Researcher: The target is cystatin from Oncorhynchus keta: GLVGGPMDANMNDQGTRDALQFAVVEHNKKTNDMFVRQVAKVVNAQKQVVSGMKYIFTVQMGRTPCRKGGVEKICSVHKDPQMAVPYKCTFEVWSRPWMSDIQMVKNQCES

The starting minibinder is: MNKNKKIDNEKDLLEALKEVLEEAEKEPDLVKIQMLFAALFKRIISKKNGRLFVKALKEFVKKQGYSDEEKASFQQAIDYYKEEIKK

Every structure and binding outcome here comes from computation, not from experiment.

What does Q34I/E69H do to the starting binder?

Modeller: Binder Gln34, in helix 2, lies against the target's Pro97 and Trp98, while Glu69, in helix 4, meets target Gly4 and Val49. Predicted affinity falls sharply, so the starting design remains the current lead. The variant cannot be placed reliably on the target, and neither replacement can be blamed alone.

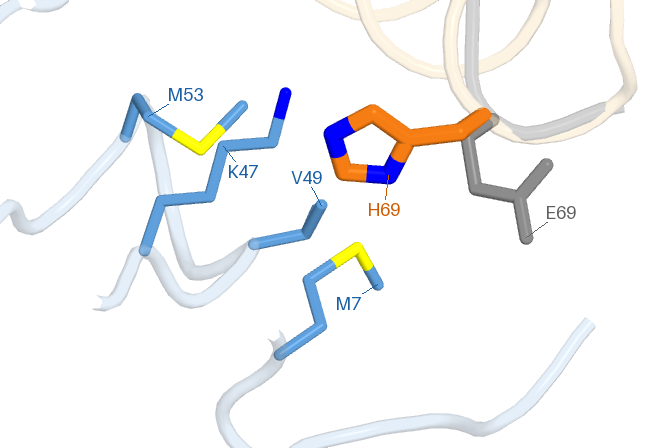
E69H is shown near target Met7, Lys47, Val49 and Met53, with the old binder laid onto the new pose, the old side chain gray, the new one orange and target residues blue. In every panel, a dashed line is a polar contact in that particular model; a bond that most other predictions lack is treated as absent in the text.

Researcher: What about Y80F?

Modeller: Binder Tyr80, in helix 4, rests against target Trp98 and Met99. Predicted binding is essentially unchanged, and the current lead keeps tyrosine. Phenylalanine touches the same residues, which suggests that the hydroxyl adds little to the ring.

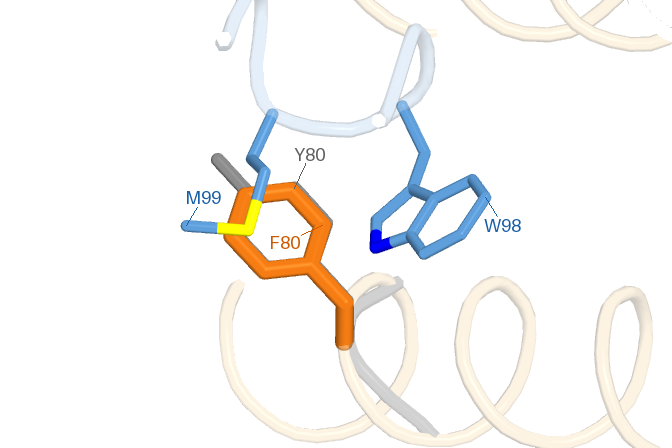
Y80F is shown with target Trp98 and Met99.

Researcher: How does V31T/K32Y fare?

Modeller: Both sit in binder helix 2. Val31 contacts target Gly15, Met53, Tyr55 and Pro97, whereas Lys32 only grazes target Gln14. Computed binding goes up, and this becomes the current lead. Thr31 stays against Gly15 and hydrogen bonds to Tyr55, while Tyr32 settles onto Gln14. The new hydrogen bond and the broad aromatic face could each help, but this step does not separate them.

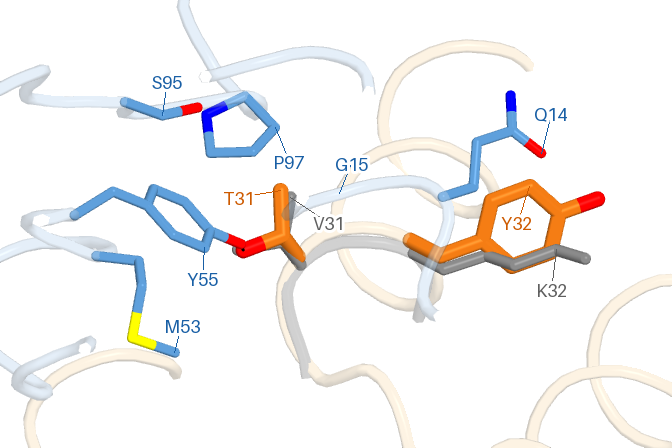
V31T/K32Y is shown with target Gln14, Gly15, Met53, Tyr55, Ser95 and Pro97.

Researcher: And M35V/Y81L on top of that?

Modeller: Binder Met35, in helix 2, touches target Pro97, and Tyr81, in helix 4, touches target Trp98. The variant is expected to be a much weaker binder and is dropped. Both new residues keep those partners, but the interface shifts. Binder Gln34, Phe37 and Phe53 make new interactions with Trp98, while binder Asp29 loses its hydrogen bond to target Gln14. Smaller side chains may let the helices settle less favorably.

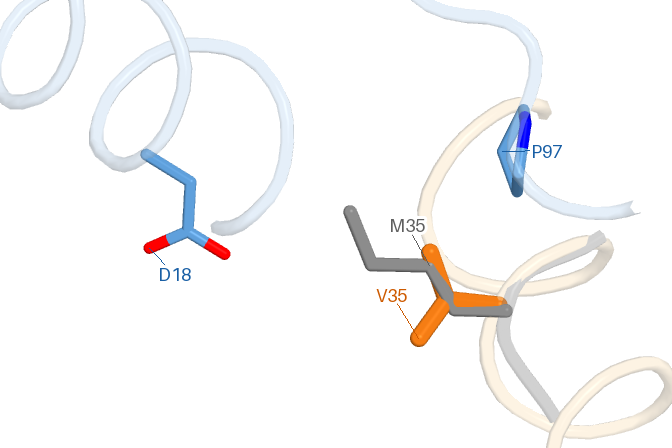
M35V is shown with target Asp18 and Pro97.

Researcher: What happens with S73E?

Modeller: Binder Ser73, in helix 4, hydrogen bonds to the target backbone at Val50 and Gly52. Predicted binding is greatly reduced, so serine stays. No dependable bound arrangement emerges. Glutamate is probably too long to sit so near that loop, and its carboxylate cannot donate a hydrogen bond as a hydroxyl can.

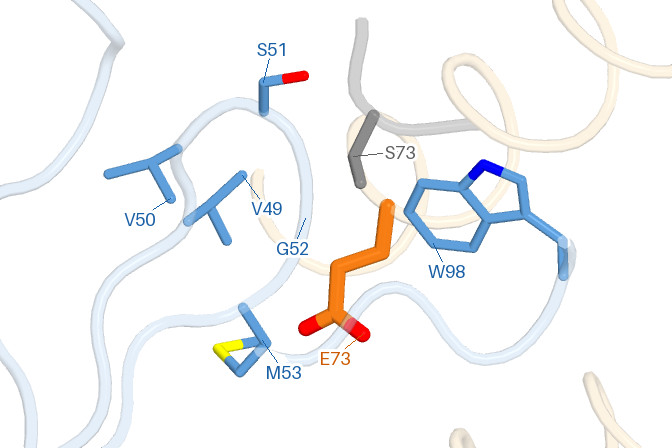
S73E is shown with target Val49, Val50, Ser51, Gly52, Met53 and Trp98.

Researcher: What does A56S do?

Modeller: Ala56, in binder helix 3, has no lasting contact with the target. Predicted affinity holds about level, and the replacement is not kept. Serine makes no lasting contact either. Binder Glu70 slips away from target Val49, apparently at little cost.

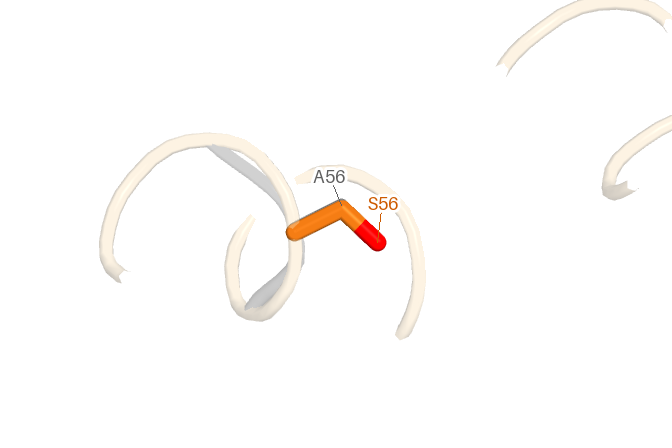
A56S is shown, with no target residue near enough to draw.

Researcher: How about T31M?

Modeller: Binder Thr31 touches target Gly15 and hydrogen bonds to target Tyr55. Computed binding goes down steeply, and threonine remains. The predictions give no trustworthy placement for this variant. Methionine lacks the hydroxyl and may be too long for the site.

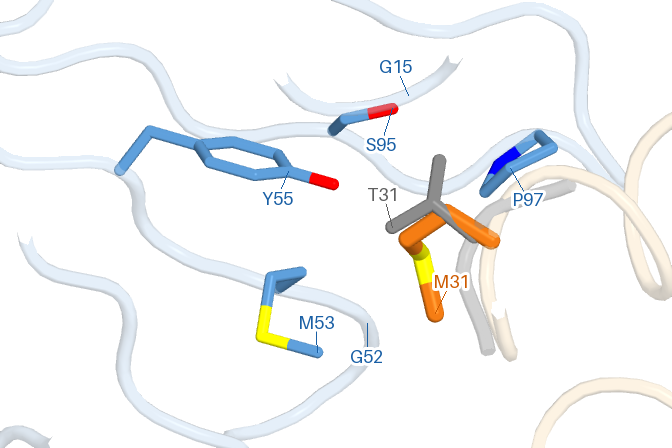
T31M is shown with target Gly15, Gly52, Met53, Tyr55, Ser95 and Pro97.

Researcher: What comes of P28D?

Modeller: Pro28 lies in the binder loop before helix 2, without a consistent target partner. Predicted affinity rises, so Asp28 joins the current lead. It sits near target Asp13, and since like charges repel, the contacts do not explain the gain. Removing proline might relax the loop, but that is conjecture.

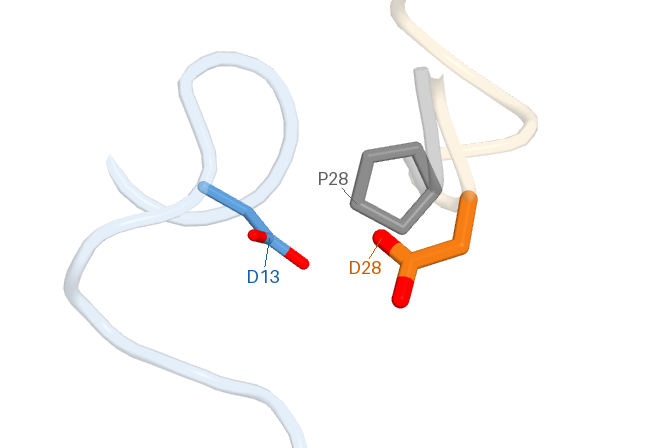
P28D is shown with target Asp13.

Researcher: And next door, D29R?

Modeller: Binder Asp29 lies against target Asp13, despite their shared charge, and hydrogen bonds to the backbone of target Gln14 and Gly15. Predicted binding is severely reduced, and aspartate is retained. The complex no longer takes a reliable shape. Aspartate is well suited to accepting hydrogen bonds from backbone amides at the start of a helix, and that probably outweighs any attraction arginine could offer Asp13.

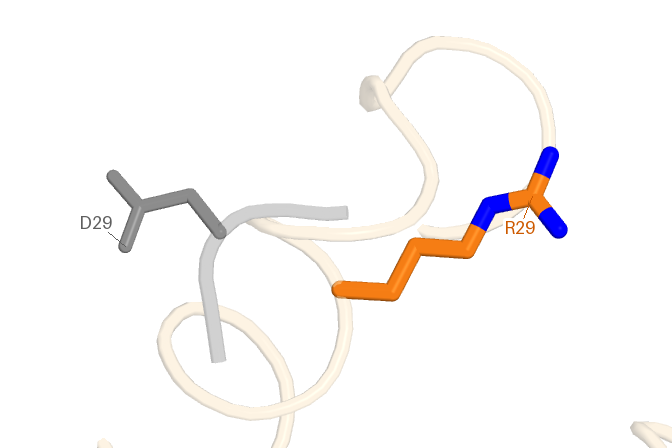
D29R is shown with the old binder laid onto the new pose and no target residue near enough to draw.

Researcher: What about D28R?

Modeller: Binder Asp28 has only its proximity to target Asp13. Computed binding stays about the same, leaving the current lead in place. Arginine finds no steady partner, and binder Leu30 and Glu69 lose touch with target Met53 and Gly4, respectively. Since opposite charges fare alike, the earlier gain here may owe more to losing proline than to charge.

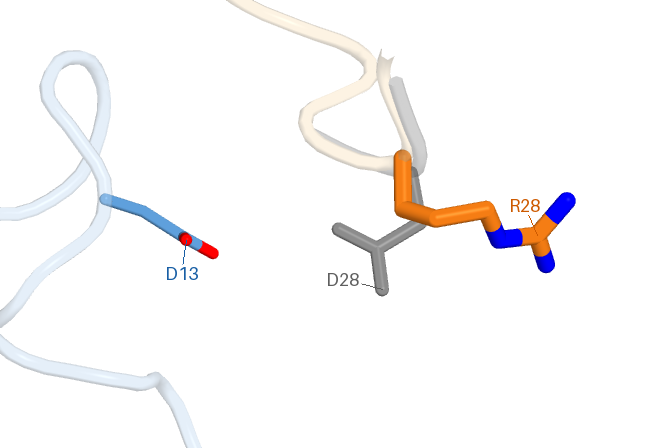
D28R is shown with target Asp13.

Researcher: How does the step with N49L/A77V turn out?

Modeller: Binder Asn49, in helix 3, makes no regular target contact, while Ala77, in helix 4, sits against target Trp98. Predicted affinity falls a long way, and neither replacement is kept. Leu49 remains unengaged and Val77 still meets Trp98, but binder Ser73 loses its hydrogen bond to target Val50 amid other shifts. The branched valine may nudge helix 4 out of position, though an effect of Leu49 cannot be excluded.

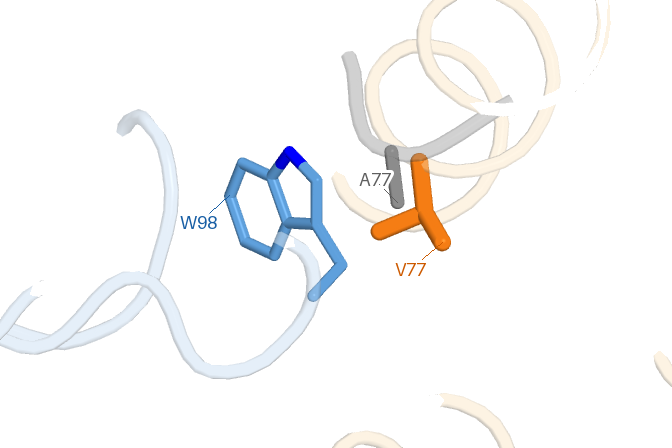
A77V is shown with target Trp98.

Researcher: What does Y32K do?

Modeller: Binder Tyr32 leans on target Gln14, and this restores the starting lysine. The result is expected to be a far weaker binder, so tyrosine stays. Its position on the target becomes uncertain. This step isolates Tyr32 and shows that it matters in the current lead, probably because a ring offers Gln14 a firmer surface than a flexible lysine does.

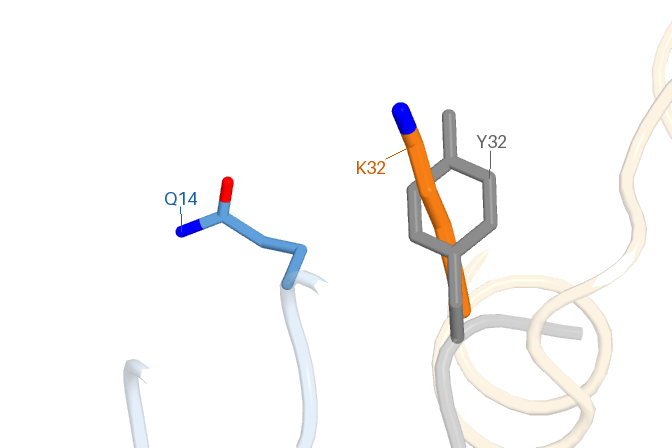
Y32K is shown with target Gln14.

Researcher: And K42Y/Y80L?

Modeller: Binder Lys42, in helix 2, hydrogen bonds to target Ser100, and Tyr80 contacts target Trp98 and Met99. Computed binding goes down heavily, and the pair is discarded. There is no reliable complex to inspect. Losing the lysine's hydrogen bond, the ring at position 80, or both could be responsible.

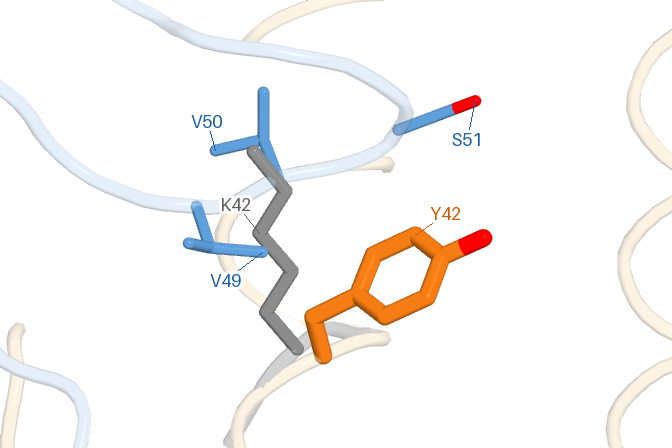
K42Y is shown near target Val49, Val50 and Ser51, with the old binder laid onto the new pose.

Researcher: What happens with T31Y?

Modeller: This replaces the binder threonine that meets target Gly15 and Tyr55. Predicted affinity falls sharply, and Thr31 is retained. Tyr31 touches target Gly15, Ser95 and Pro97 and hydrogen bonds to target Asp18, but binder Asp29 loses its hydrogen bonds to the Gln14 and Gly15 backbone. The large ring seems to make its own contacts at the price of displacing that anchor.

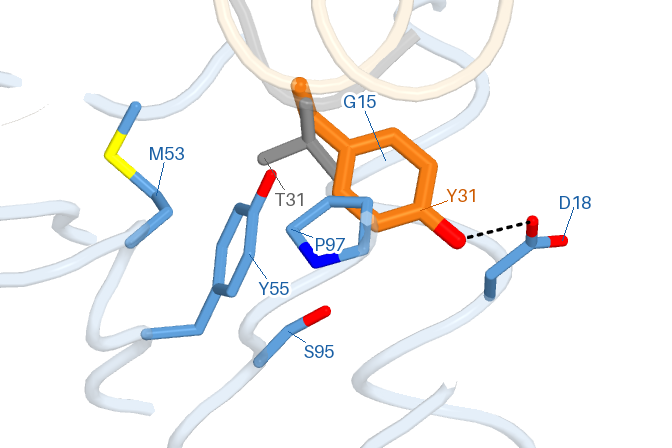
T31Y is shown with target Gly15, Asp18, Met53, Tyr55, Ser95 and Pro97.

Researcher: How does D28K/A77V compare?

Modeller: Binder Asp28 is near target Asp13, and Ala77 touches target Trp98. Predicted binding is much reduced, so the current lead stands. Lys28 has no stable partner, and Val77 stays on Trp98. Binder helix 4 gains contact with target Leu2, while binder Asp29 loses its hydrogen bond to target Gln14. Valine is the likelier cause, since position 28 tolerates arginine and both variants with A77V fare poorly, but A77V is never tested alone.

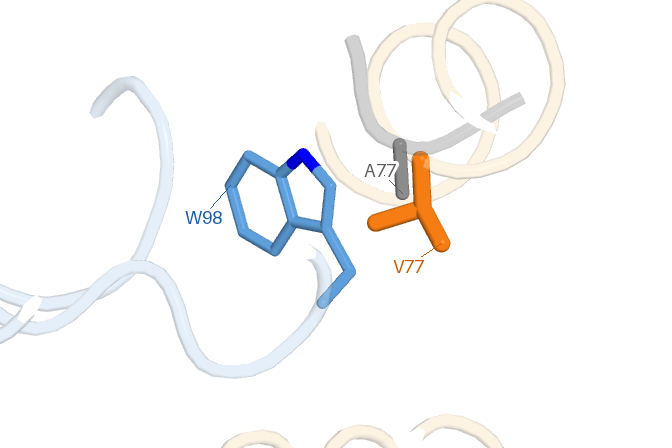
A77V is shown beside target Trp98.

Researcher: What about Q76E?

Modeller: Binder Gln76, in helix 4, lies against target Trp98. Predicted binding is improved, making this the current lead. Glu76 instead contacts target Ser51 and hydrogen bonds to it, while binder Glu69 and Ala72 reach target Leu2. A carboxylate is a good hydrogen bond acceptor, and this link may seat the helix better against the target's loop and N-terminal segment.

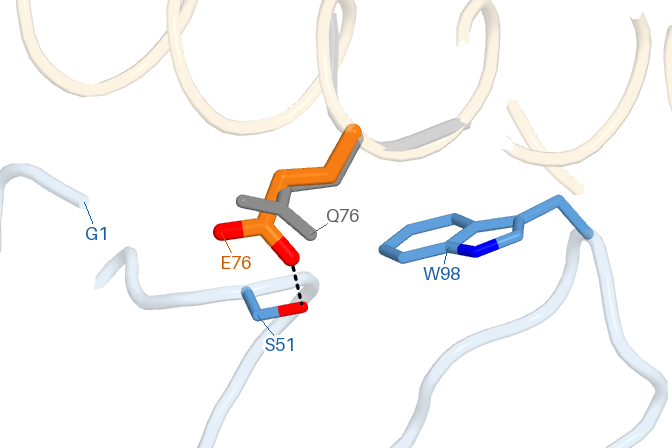
Q76E is shown with target Gly1, Ser51 and Trp98.

Researcher: What comes of Q34L/S73Y?

Modeller: Binder Gln34 touches target Pro97 and Trp98, and Ser73 hydrogen bonds to the backbone of target Val50 and Gly52. Computed binding goes down by a wide margin, and neither is carried forward. Leu34 keeps the same partners. Tyr73 presses against target Gly52, Met53 and Trp98 without serine's hydrogen bonds. Together with S73E, this suggests that position 73 needs a small polar residue, although Leu34 may share the blame.

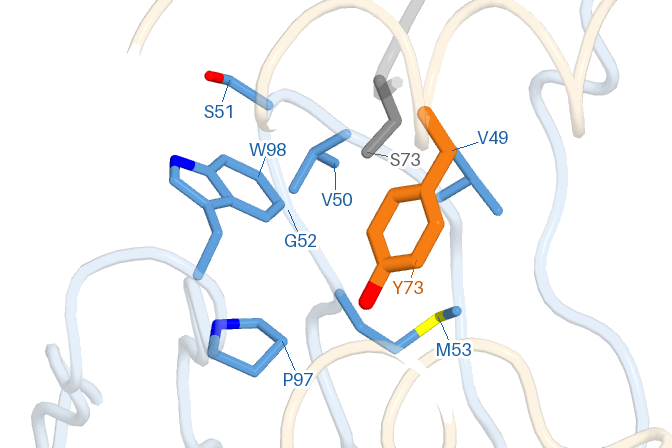
S73Y is shown with target Val49, Val50, Ser51, Gly52, Met53, Pro97 and Trp98.

Researcher: And I45K?

Modeller: Ile45 sits in a binder loop and does not steadily engage the target. Predicted affinity hardly moves, and isoleucine stays. Lysine finds no partner either, which probably explains why such different chemistry is tolerated.

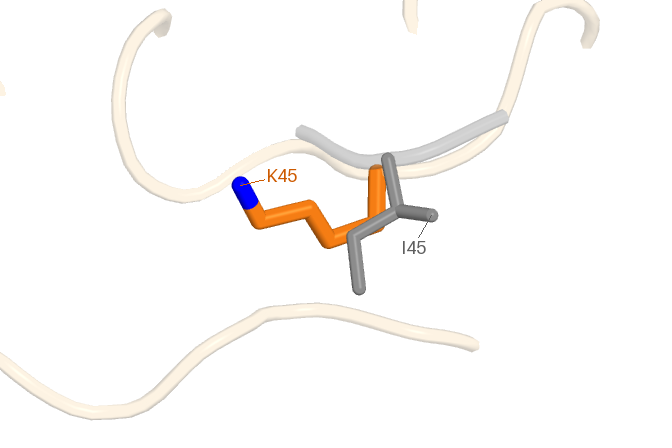
I45K is shown, with no target residue near enough to draw.

Researcher: How does T31I fare?

Modeller: Binder Thr31 again starts against target Gly15, hydrogen bonded to target Tyr55. This variant is expected to be a weaker binder and is not kept, though the loss is smaller than with methionine or tyrosine. Isoleucine touches target Gly15, Gly52, Met53, Tyr55 and Pro97 but cannot make the hydrogen bond, and binder Glu69 and Ala72 let go of target Leu2. Broader nonpolar contact apparently does not make up for threonine's small size and hydroxyl.

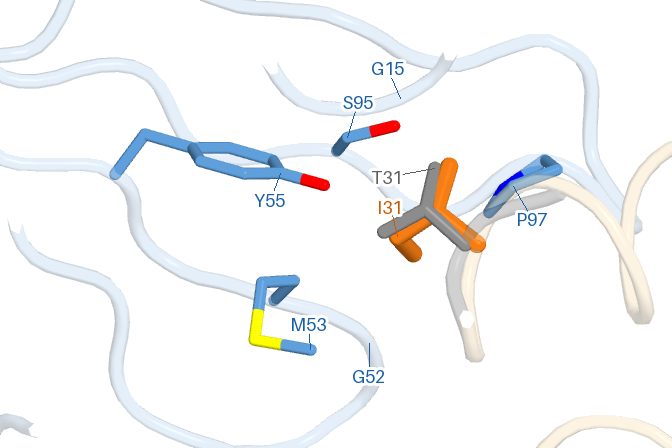
T31I is shown with target Gly15, Gly52, Met53, Tyr55, Ser95 and Pro97.

Researcher: Which design ranks highest overall?

Modeller: The one carrying P28D/V31T/K32Y/Q76E. Its predicted binding is greatly improved over the start, and its interface is modelled with confidence.

Its sequence is: MNKNKKIDNEKDLLEALKEVLEEAEKEDDLTYIQMLFAALFKRIISKKNGRLFVKALKEFVKKQGYSDEEKASFQEAIDYYKEEIKK

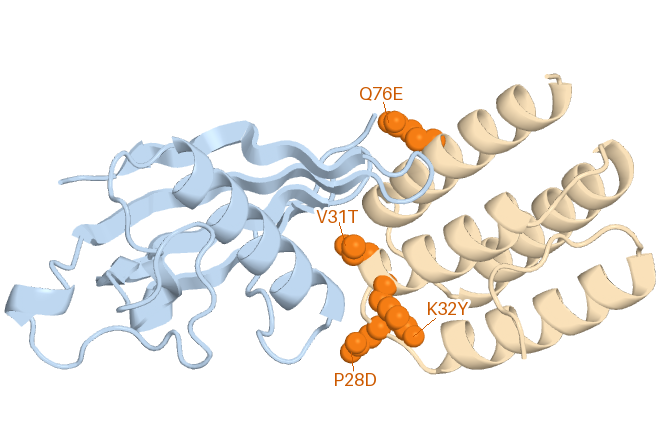
The whole final complex is shown with the target pale blue, the binder pale orange and the side chains that differ from the start as orange spheres.

Researcher: So what does this target want from a binder?

Modeller: The predictions favor a binder that engages three patches. Around target Asp13 to Gly15 and Tyr55, they favor binder Asp29 to accept backbone hydrogen bonds, a small hydroxyl-bearing Thr31, and an aromatic Tyr32 against target Gln14. Either aspartate or arginine serves at binder position 28, where proline seems less suitable.

Along target Val49 to Gly52, they favor a compact binder Ser73 bonded to the backbone and Glu76 bonded to target Ser51, with binder Glu69 and Ala72 reaching the target's N-terminal segment.

Around target Pro97 to Ser100, the favored design keeps Gln34, Met35, Lys42, a small Ala77 and rings at 80 and 81. Phenylalanine does as well as tyrosine at 80, but the other evidence for this patch comes from paired replacements, so individual roles are less certain.

The predictions argue against larger side chains at binder positions 31 and 73, and probably 77, against lysine at 32, and against arginine at 29, however inviting the nearby negative charge looks. Above all, they favor preserving the hydrogen bonds to the target's backbone over adding contact through bulk.